Antibody recognition of a streptococcal SnoaL-like protein

The target is a SnoaL-like domain-containing protein from Streptococcus.

Target sequence: MTILEHYFYLSDLAVTDKRSLQKLCCLFKDDAIIEANDGHRYSGRREIDSFFTEFFSRNAETRHLYDIRELSDTVQQANWGVVCRRKNGAYIALTGTDIAEVEDGKISHLTITSNN

Starting antibody Fv, with heavy (HC) and light (LC) variable domains each numbered sequentially: VH: QVQLQESGPGLVKPSETLSLTCTVSGGSSSVHSVSWVRQPPGKGLEWIGYIRNDGSKYYNPSLKSRLTISVDMSKSQFSLTLSSATAADTAVYYCARVDLRRRVFGFAYWGQGTLVTVSS VL: DIVMTQSPLSLPVTPGEPASISCRSSQSLQGSDDIYMLAWYLQKPGQSPQLLIYLGSNRLSGVPDRFSGSGSGTDFTLKISRVEAEDVGVYYCMQLLKRPPTFGQGTRLEIK

Modelled complex:
């Protein structure tokens, strides 16, 4: 199972399970960086934890589908789609692409691009 | 847009340490990694190593024993040192960068290069 | 290390005619899919290298459409459909599949 497979598996569980949220965050190096779709950068453990906490706080349920490609010995790409049921009852569907750089078995950099 | 600028001493004596700095500016300002590439005069390109902003790094095995690459995130500066320099280390040194956000899997950005001559 | 071998090393071309540069790798550059981590650069006289093609065939934005990349496995080709004077320089292929990234030895394109 690639690290991005773990990432998506844990992402759906993390909406309702704090242990899965913690495991998801532990996939990242302590000084890792997430570049979100809006261009905002989350650097280091505290900011990454906040990023995922905020993302999952909006949703009651999520389900991801994904296709993962190992592009090189250090780069993985995922094309994904997600359906989210918001806490306010709205349903949202999004697609996007993640590019992950991996070092020492952890994500050192994640770039998230949404198609919408 | 993103700009890379190499700087260094120009001349280094044999057995001394070669030291270079790459300063990254422009663009959205966040820099996640830089690679170093060198080119002896009239010859081809050799990849030297990289460092990521989390401090993770990889050195070309051919140079690993003499090479140190580091980063100062507060200054957006990437540094290279190569100890025990010989004439074989005479080259133009470039820093270069991949644009992962745009999914360009090649060095899309290069500095102008700086020549370092190792001579008595 | 993956060794990248280019041919020809020198390529004199009459302006307006096509040019073709070959790059061969010592092992397959195919990743988990039909993705080839292979890039092409042009280094014009006195300049830094500039990226032309990545992923074997993807042209970087702003690169003229007379440049095309193709190939699979271990055999890759850069083609210029009609060479112009500004195309003079040294062309390099590079693999990014496995560390360390490695370059071909270069192909010098000249106007004859």

All structures and changes in binding described here are computed predictions, not measurements.

Design 1. HC Phe105Val, in CDR-H3, ranks far lower than the starting antibody. The phenylalanine rests against the target's Leu71, and the variant cannot be placed reliably on the target. The smaller valine may leave this hydrophobic patch poorly covered in the starting interface. The starting antibody remains the current lead.

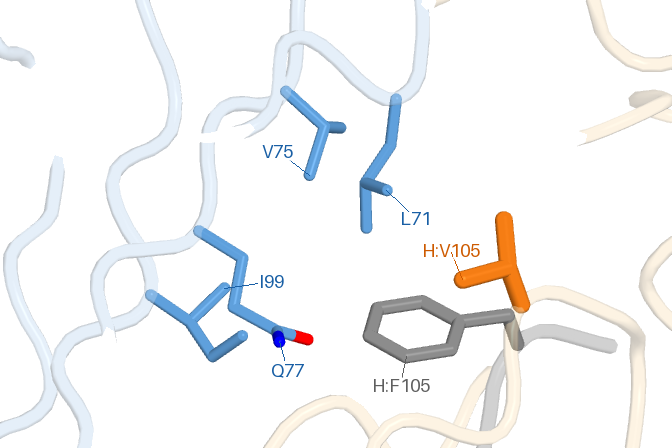
HC Phe105Val near target Leu71, Val75, Gln77 and Ile99, with the old side chain gray, the new one orange and target residues blue. Here and below, any dashes link polar atoms that lie close in one sampled model; the discussion ignores those that don't recur across predictions.

Design 2. HC Leu100Tyr, also in CDR-H3, ranks higher and becomes the current lead. The tyrosine keeps the leucine's contacts with target Ile99 and Glu101 and reaches Val75 as well. Nearby, HC Arg101 meets target Thr113, and HC Phe105 replaces HC Arg103 against target Ile99. A broad aromatic ring probably covers these strand residues better than leucine does.

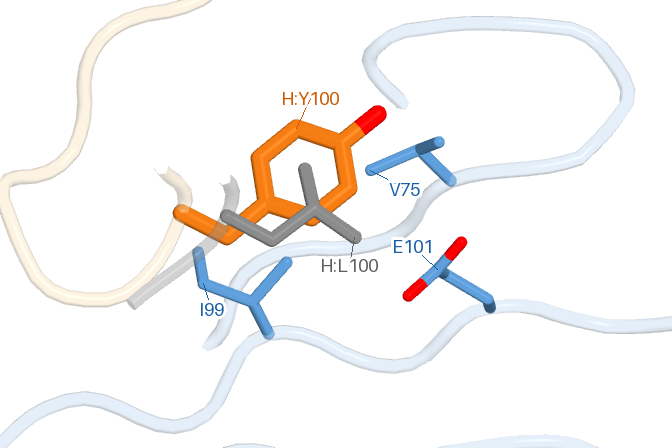
HC Leu100Tyr with target Val75, Ile99 and Glu101.

Design 3. HC Asn53Val and Asp54Ser in CDR-H2, together with HC Arg103Gln in CDR-H3, rank higher, and all are carried forward. The valine settles against target Ile33, which the asparagine only grazed. The serine also meets Ile33, giving up the aspartate's contact with target Asp31 and hydrogen bond to Ser108. The glutamine still lies against target Thr97 but hydrogen-bonds to Gln77 instead of Thr97 and Thr113. HC Tyr100 leaves target Val75, and new hydrogen bonds join it to target Glu101, HC Arg101 to target Thr113, and the HC Val31 backbone to target Arg41. Removing an acid beside Asp31 may help, but no mutation can be credited individually.

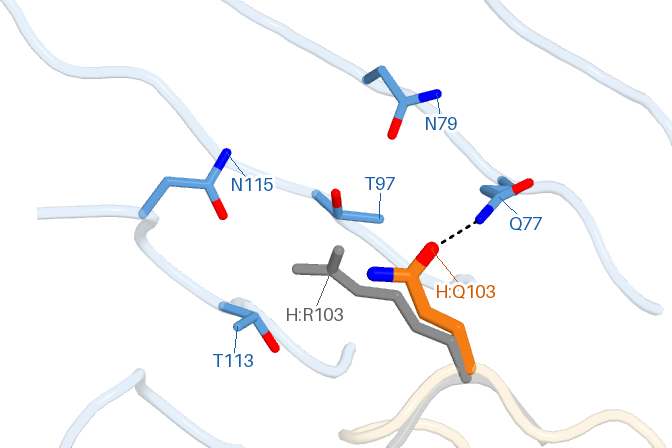
HC Arg103Gln with target Gln77, Thr97 and Thr113.

Design 4. HC Phe105Val returns with LC Asp33Lys in CDR-L1 and LC Gly56Ala in CDR-L2; the combination ranks higher and becomes the current lead. The valine holds target Leu71 but lets go of Ile99, which HC Gln103 takes up while losing its bond to target Gln77. HC Tyr100 gains target Thr111 and LC Met37 gains target Ser72, while HC Val53 leaves target Ile33. Neither new LC residue touches the target consistently, and the former aspartate only brushed Arg69. The contrast with design 1 suggests that the effect of this valine depends on its surroundings.

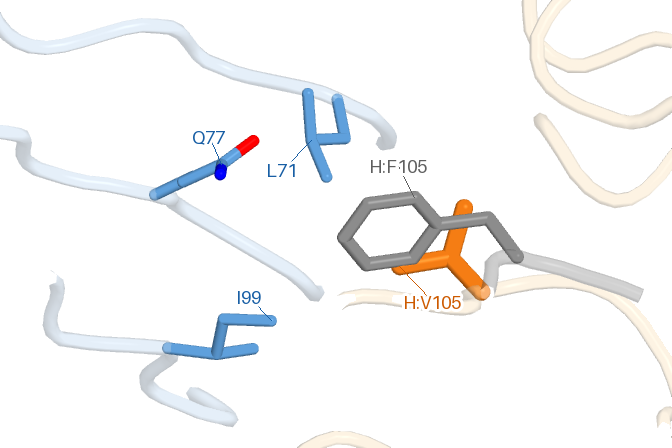
HC Phe105Val with target Leu71, Gln77 and Ile99.

Design 5. HC Val31Thr in CDR-H1, with HC Tyr100Ile and Arg101Ile, ranks far lower. No dependable complex emerges. In the current lead, the valine's backbone bonds to target Arg41, the tyrosine bonds to target Glu101, and the arginine bonds to target Thr113 and the backbone of Ala36 and Ile112. Isoleucine side chains cannot form hydrogen bonds, so the CDR-H3 changes are plausible causes.

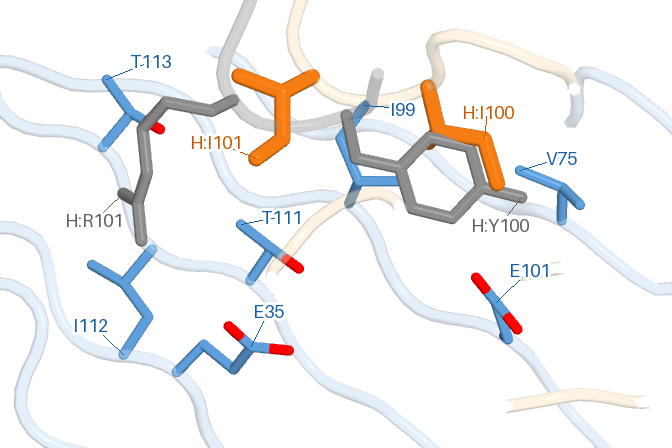
HC Arg101Ile and Tyr100Ile with target Ile99, Glu101, Thr111, Ile112 and Thr113.

Design 6. With HC Ser30Ile and Val31Ile in CDR-H1 and LC Ser32Arg in CDR-L1, the antibody ranks far lower. HC Ile30 makes fuller contact with target Glu35 and Arg41 than the serine did, but HC Ile31 loses the backbone bond to Arg41. LC Arg32 forms a salt bridge with target Glu70, at the expense of the serine's hydrogen bonds to that residue's backbone and its contact with Arg69. The new charge pair may be poor compensation for a close backbone fit.

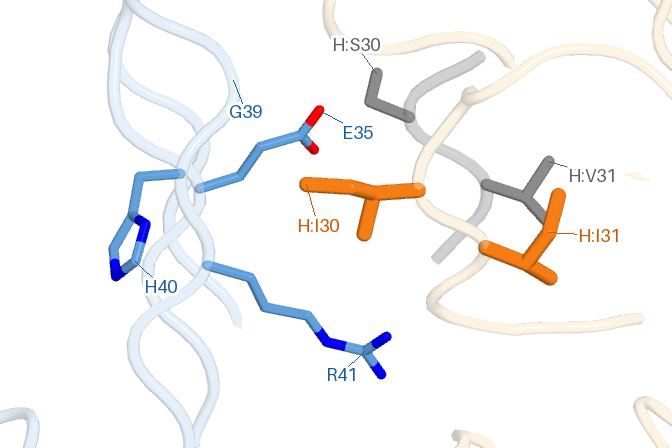
HC Ser30Ile and Val31Ile with target Glu35 and Arg41.

Design 7. HC Ser54Thr, HC Tyr100Arg and LC Leu96Ala, the last in CDR-L3, together rank far lower. The variant's position on the target is uncertain. In the current lead, the serine touches target Ile33 and the leucine only skims Ser72, whereas the tyrosine spans Ile99, Glu101 and Thr111. Arginine could in principle pair with Glu101, but probably replaces the ring poorly over Ile99.

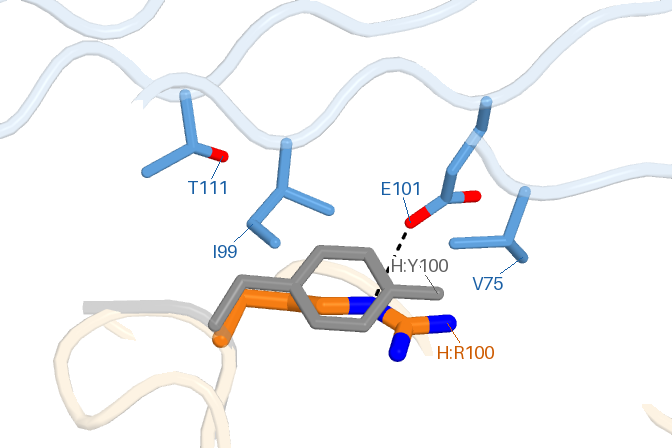
HC Tyr100Arg with target Ile99, Glu101 and Thr111.

Design 8. Combining HC Arg52Ser in CDR-H2 with HC Arg101Glu and LC Ser32Lys yields a design that ranks far lower. It has no reliable binding geometry. The mutations remove the arginine that pairs with target Glu101 and Glu103, put an acid where backbone carbonyls of target Ala36 and Ile112 accepted hydrogen bonds, and enlarge the serine beside target Glu70. Any of these could be responsible.

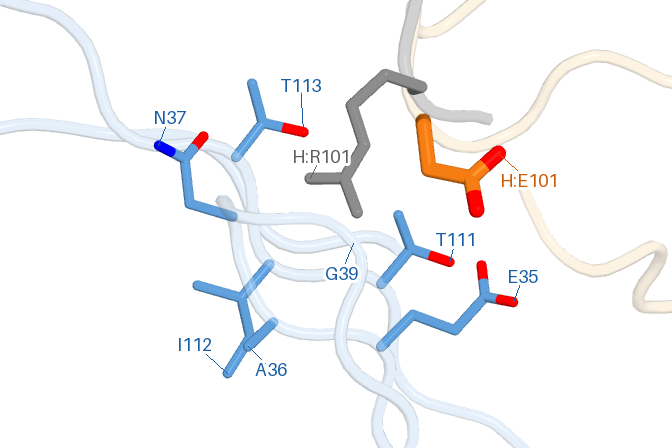
HC Arg101Glu, laid onto the earlier design's pose, with target Ala36, Asn37, Ile112 and Thr113.

Design 9. HC Tyr100Phe, with LC Leu96Tyr and Leu97His in CDR-L3, ranks far lower. The phenylalanine preserves the ring's packing but has no hydroxyl to bond with target Glu101. LC Tyr96 stays peripheral, while LC His97 loses the leucine's packing against target Ser72 and backbone bond with Asp73. The LC Lys98 salt bridge to target Asp73 and the HC Val105 contact with target Leu71 also disappear, suggesting a wider loosening around this target segment.

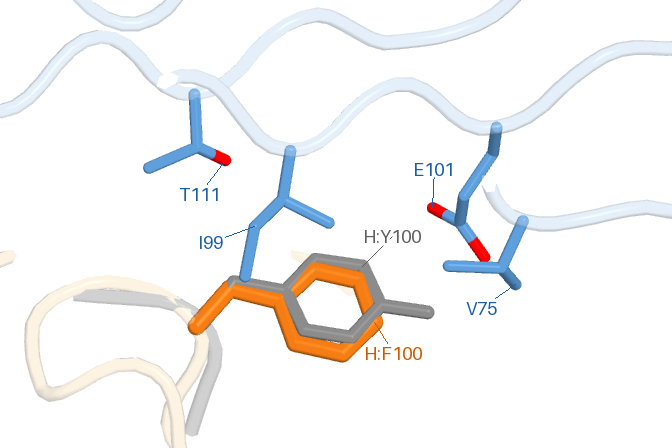
HC Tyr100Phe with target Ile99, Glu101 and Thr111.

Design 10. LC Ile35Leu in CDR-L1, Leu55Phe in CDR-L2 and Leu97Gly in CDR-L3 also rank far lower as a set. LC Leu35 keeps target Arg69 but loses Leu71, which LC Phe55 now touches more fully. The glycine gives up the leucine's hold on target Ser72 and Asp73. LC Ser32 loses its backbone-to-backbone bond with target Glu70, and LC Met37 leaves target Ser72. A new salt bridge from LC Lys33 to target Asp67 apparently cannot offset these losses.

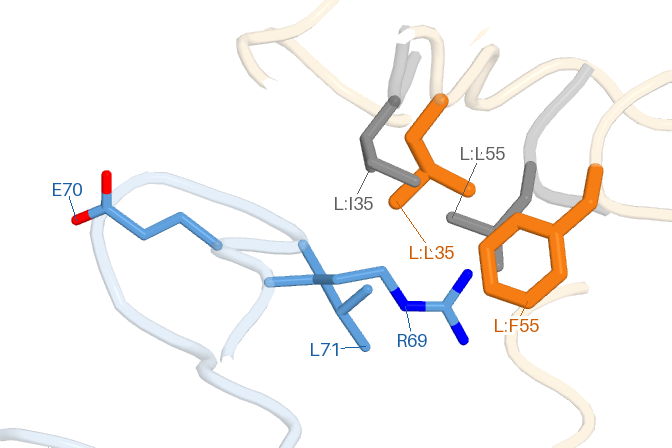
LC Ile35Leu and Leu55Phe with target Arg69, Glu70 and Leu71.

Design 11. A variant carrying HC His32Tyr in CDR-H1, with HC Tyr100Leu and Gln103Leu, ranks far lower. Its placement is too uncertain to assign contacts. In the current lead, the histidine lies against target His109, both it and the tyrosine hydrogen-bond to target Glu101, and the glutamine covers Thr97 and Ile99. Disturbing those partners of Glu101 together may be costly.

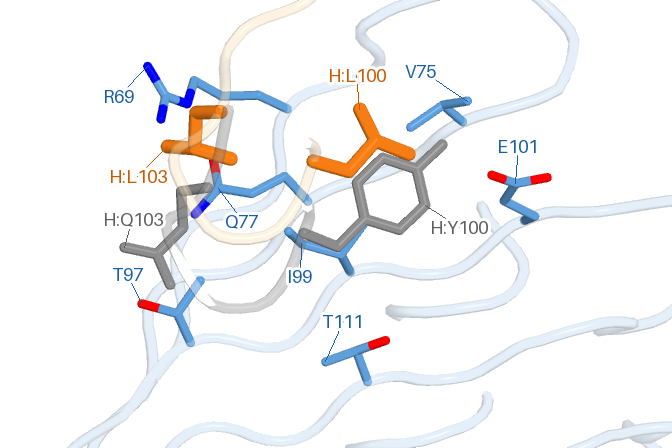
HC Tyr100Leu and Gln103Leu with target Thr97, Ile99, Glu101 and Thr111.

Design 12. HC Tyr100Phe, now with LC Leu96Ala and Leu97Phe, ranks about level with the current lead and is not adopted. The HC ring again keeps its packing without the bond to target Glu101. LC Ala96 remains peripheral, and LC Phe97 retains target Ser72 but not the backbone bond with Asp73. LC Lys98 loses its salt bridge, while LC Lys33 gains bonds to target Asp67 and Ile68. The tyrosine hydroxyl thus seems dispensable here, which points toward the LC mutations in design 9.

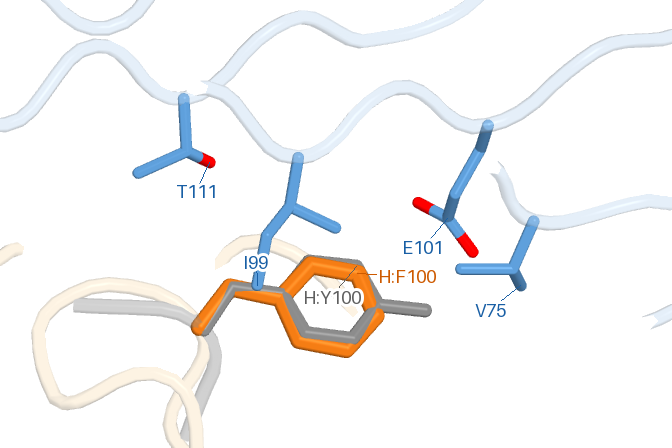
HC Tyr100Phe with target Val75, Ile99, Glu101 and Thr111.

Design 13. LC Leu97Asn alone leaves the ranking essentially unchanged, and the leucine stays. The asparagine only brushes target Leu71, Ser72 and Asp73, without the former packing or backbone bond. Losing those contacts is therefore unlikely, by itself, to explain designs 9 and 10.

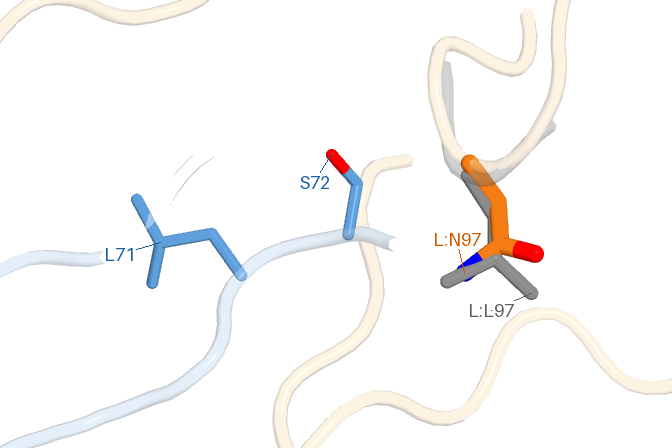
LC Leu97Asn with target Leu71 and Ser72.

Design 14. HC Ser30Tyr ranks about the same as the current lead and is set aside. The serine grazes target Glu35 and Arg41, and the tyrosine grazes only Glu35. This edge position seems to accept bulk without benefiting from it.

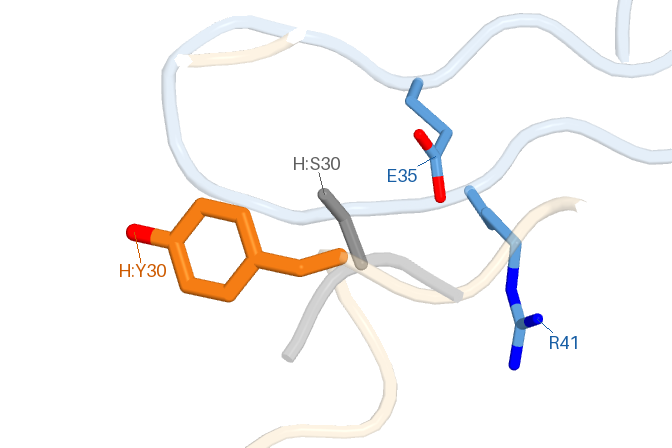
HC Ser30Tyr with target Glu35 and Arg41.

Design 15. HC Val31Ile on its own ranks neither higher nor lower to any clear degree, so the valine is kept. The hydrogen bond to target Arg41 persists, as suits a bond made through the backbone. Together with design 14, this casts suspicion on LC Ser32Arg in design 6, although a combined effect remains possible.

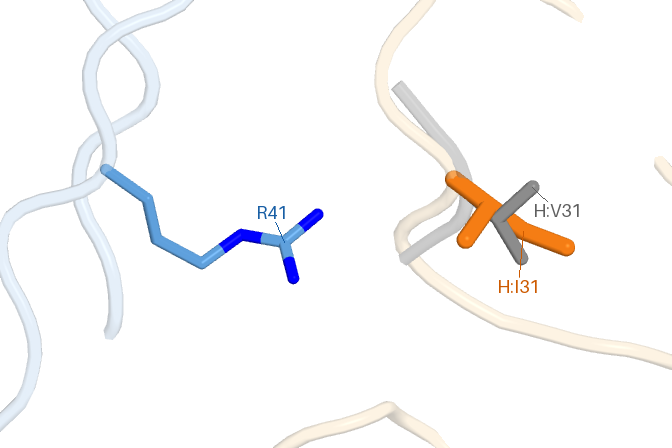
HC Val31Ile with target Arg41.

Design 16. HC Gln103Leu, LC Gly31Arg in CDR-L1 and LC Leu97His rank far lower together. No well-defined complex results. The mutations replace the polar side chain over target Thr97 and Ile99, add bulk where glycine skirts Glu70 and Leu71, and alter the contact with Ser72. HC Leu103 and LC His97 each appear in another low-ranking design, but neither is tested alone.

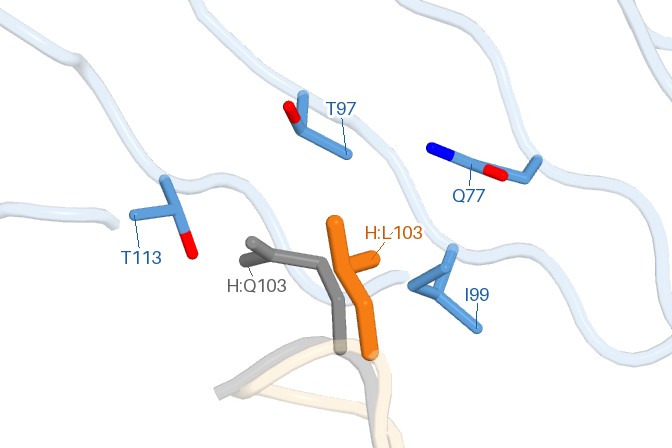
HC Gln103Leu with target Gln77, Thr97, Ile99 and Thr113.

Design 17. HC Arg52Lys, LC Ser32Thr and LC Leu96Val, though chemically conservative, rank far lower. The lysine keeps the salt bridges to target Glu101 and Glu103 and adds a bond to Ser108. The threonine keeps the hydrogen bonds to target Glu70 but no longer packs against it, and the valine stays peripheral. Elsewhere, HC Val105, LC Met37 and LC Leu97 lose contacts with target Leu71, Ser72 and Asp73, respectively. These indirect losses may matter, since the mutated residues' own contacts explain little.

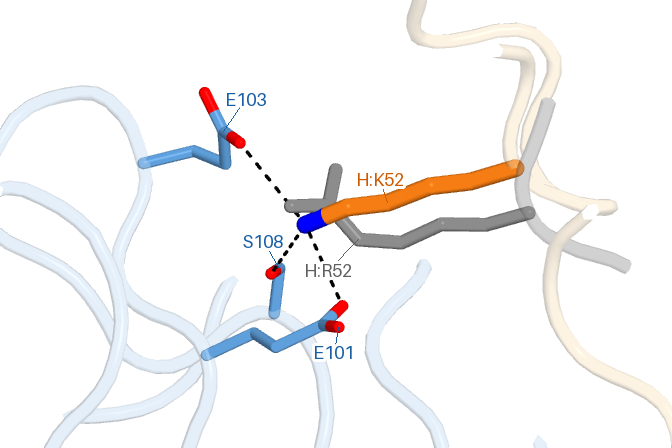
HC Arg52Lys with target Glu101, Glu103 and Ser108.

Design 4 is the best overall and ranks far higher than the starting antibody, with a confidently predicted interface. It carries HC Asn53Val, Asp54Ser, Leu100Tyr, Arg103Gln and Phe105Val, plus LC Asp33Lys and Gly56Ala.

Final sequence: VH: QVQLQESGPGLVKPSETLSLTCTVSGGSSSVHSVSWVRQPPGKGLEWIGYIRVSGSKYYNPSLKSRLTISVDMSKSQFSLTLSSATAADTAVYYCARVDYRRQVVGFAYWGQGTLVTVSS VL: DIVMTQSPLSLPVTPGEPASISCRSSQSLQGSKDIYMLAWYLQKPGQSPQLLIYLASNRLSGVPDRFSGSGSGTDFTLKISRVEAEDVGVYYCMQLLKRPPTFGQGTRLEIK

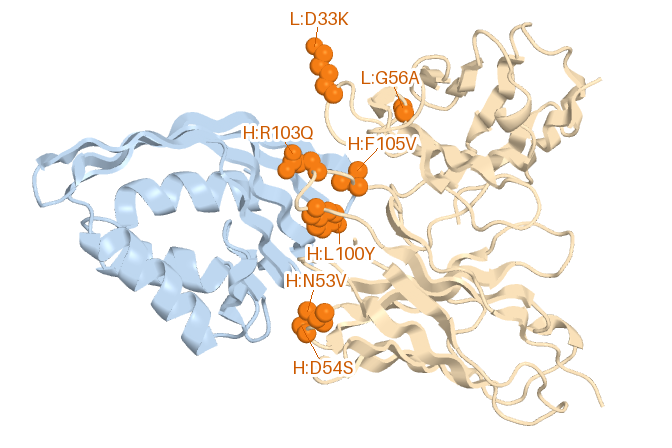
The final complex, with the target pale blue, the antibody pale orange and side chains that differ from the start as orange spheres.

Against this target, the predictions favor an aromatic ring at HC 100 over target Ile99, Glu101 and Thr111; this is the only gain traced to a single mutation. They also favor, on evidence from combined mutations, keeping HC Arg52 and His32 at the target's acidic patch of Glu101 and Glu103, and HC Arg101 as a hydrogen-bond donor to the target backbone. The best model places small, neutral HC Ser54 against target Ile33 and polar HC Gln103 over Thr97 and Ile99.

Along target Arg69 to Asp73, the predictions favor a small serine at LC 32 and hydrophobic cover for Leu71 from LC Ile35, LC Met37 and HC 105, where valine succeeds only alongside other changes. HC 30, HC 31 and LC 97 tolerate some substitution without gain. The changes to avoid are removing the HC 100 ring, replacing either HC arginine, enlarging LC Ser32, and trading a close fit along this target segment for a new salt bridge.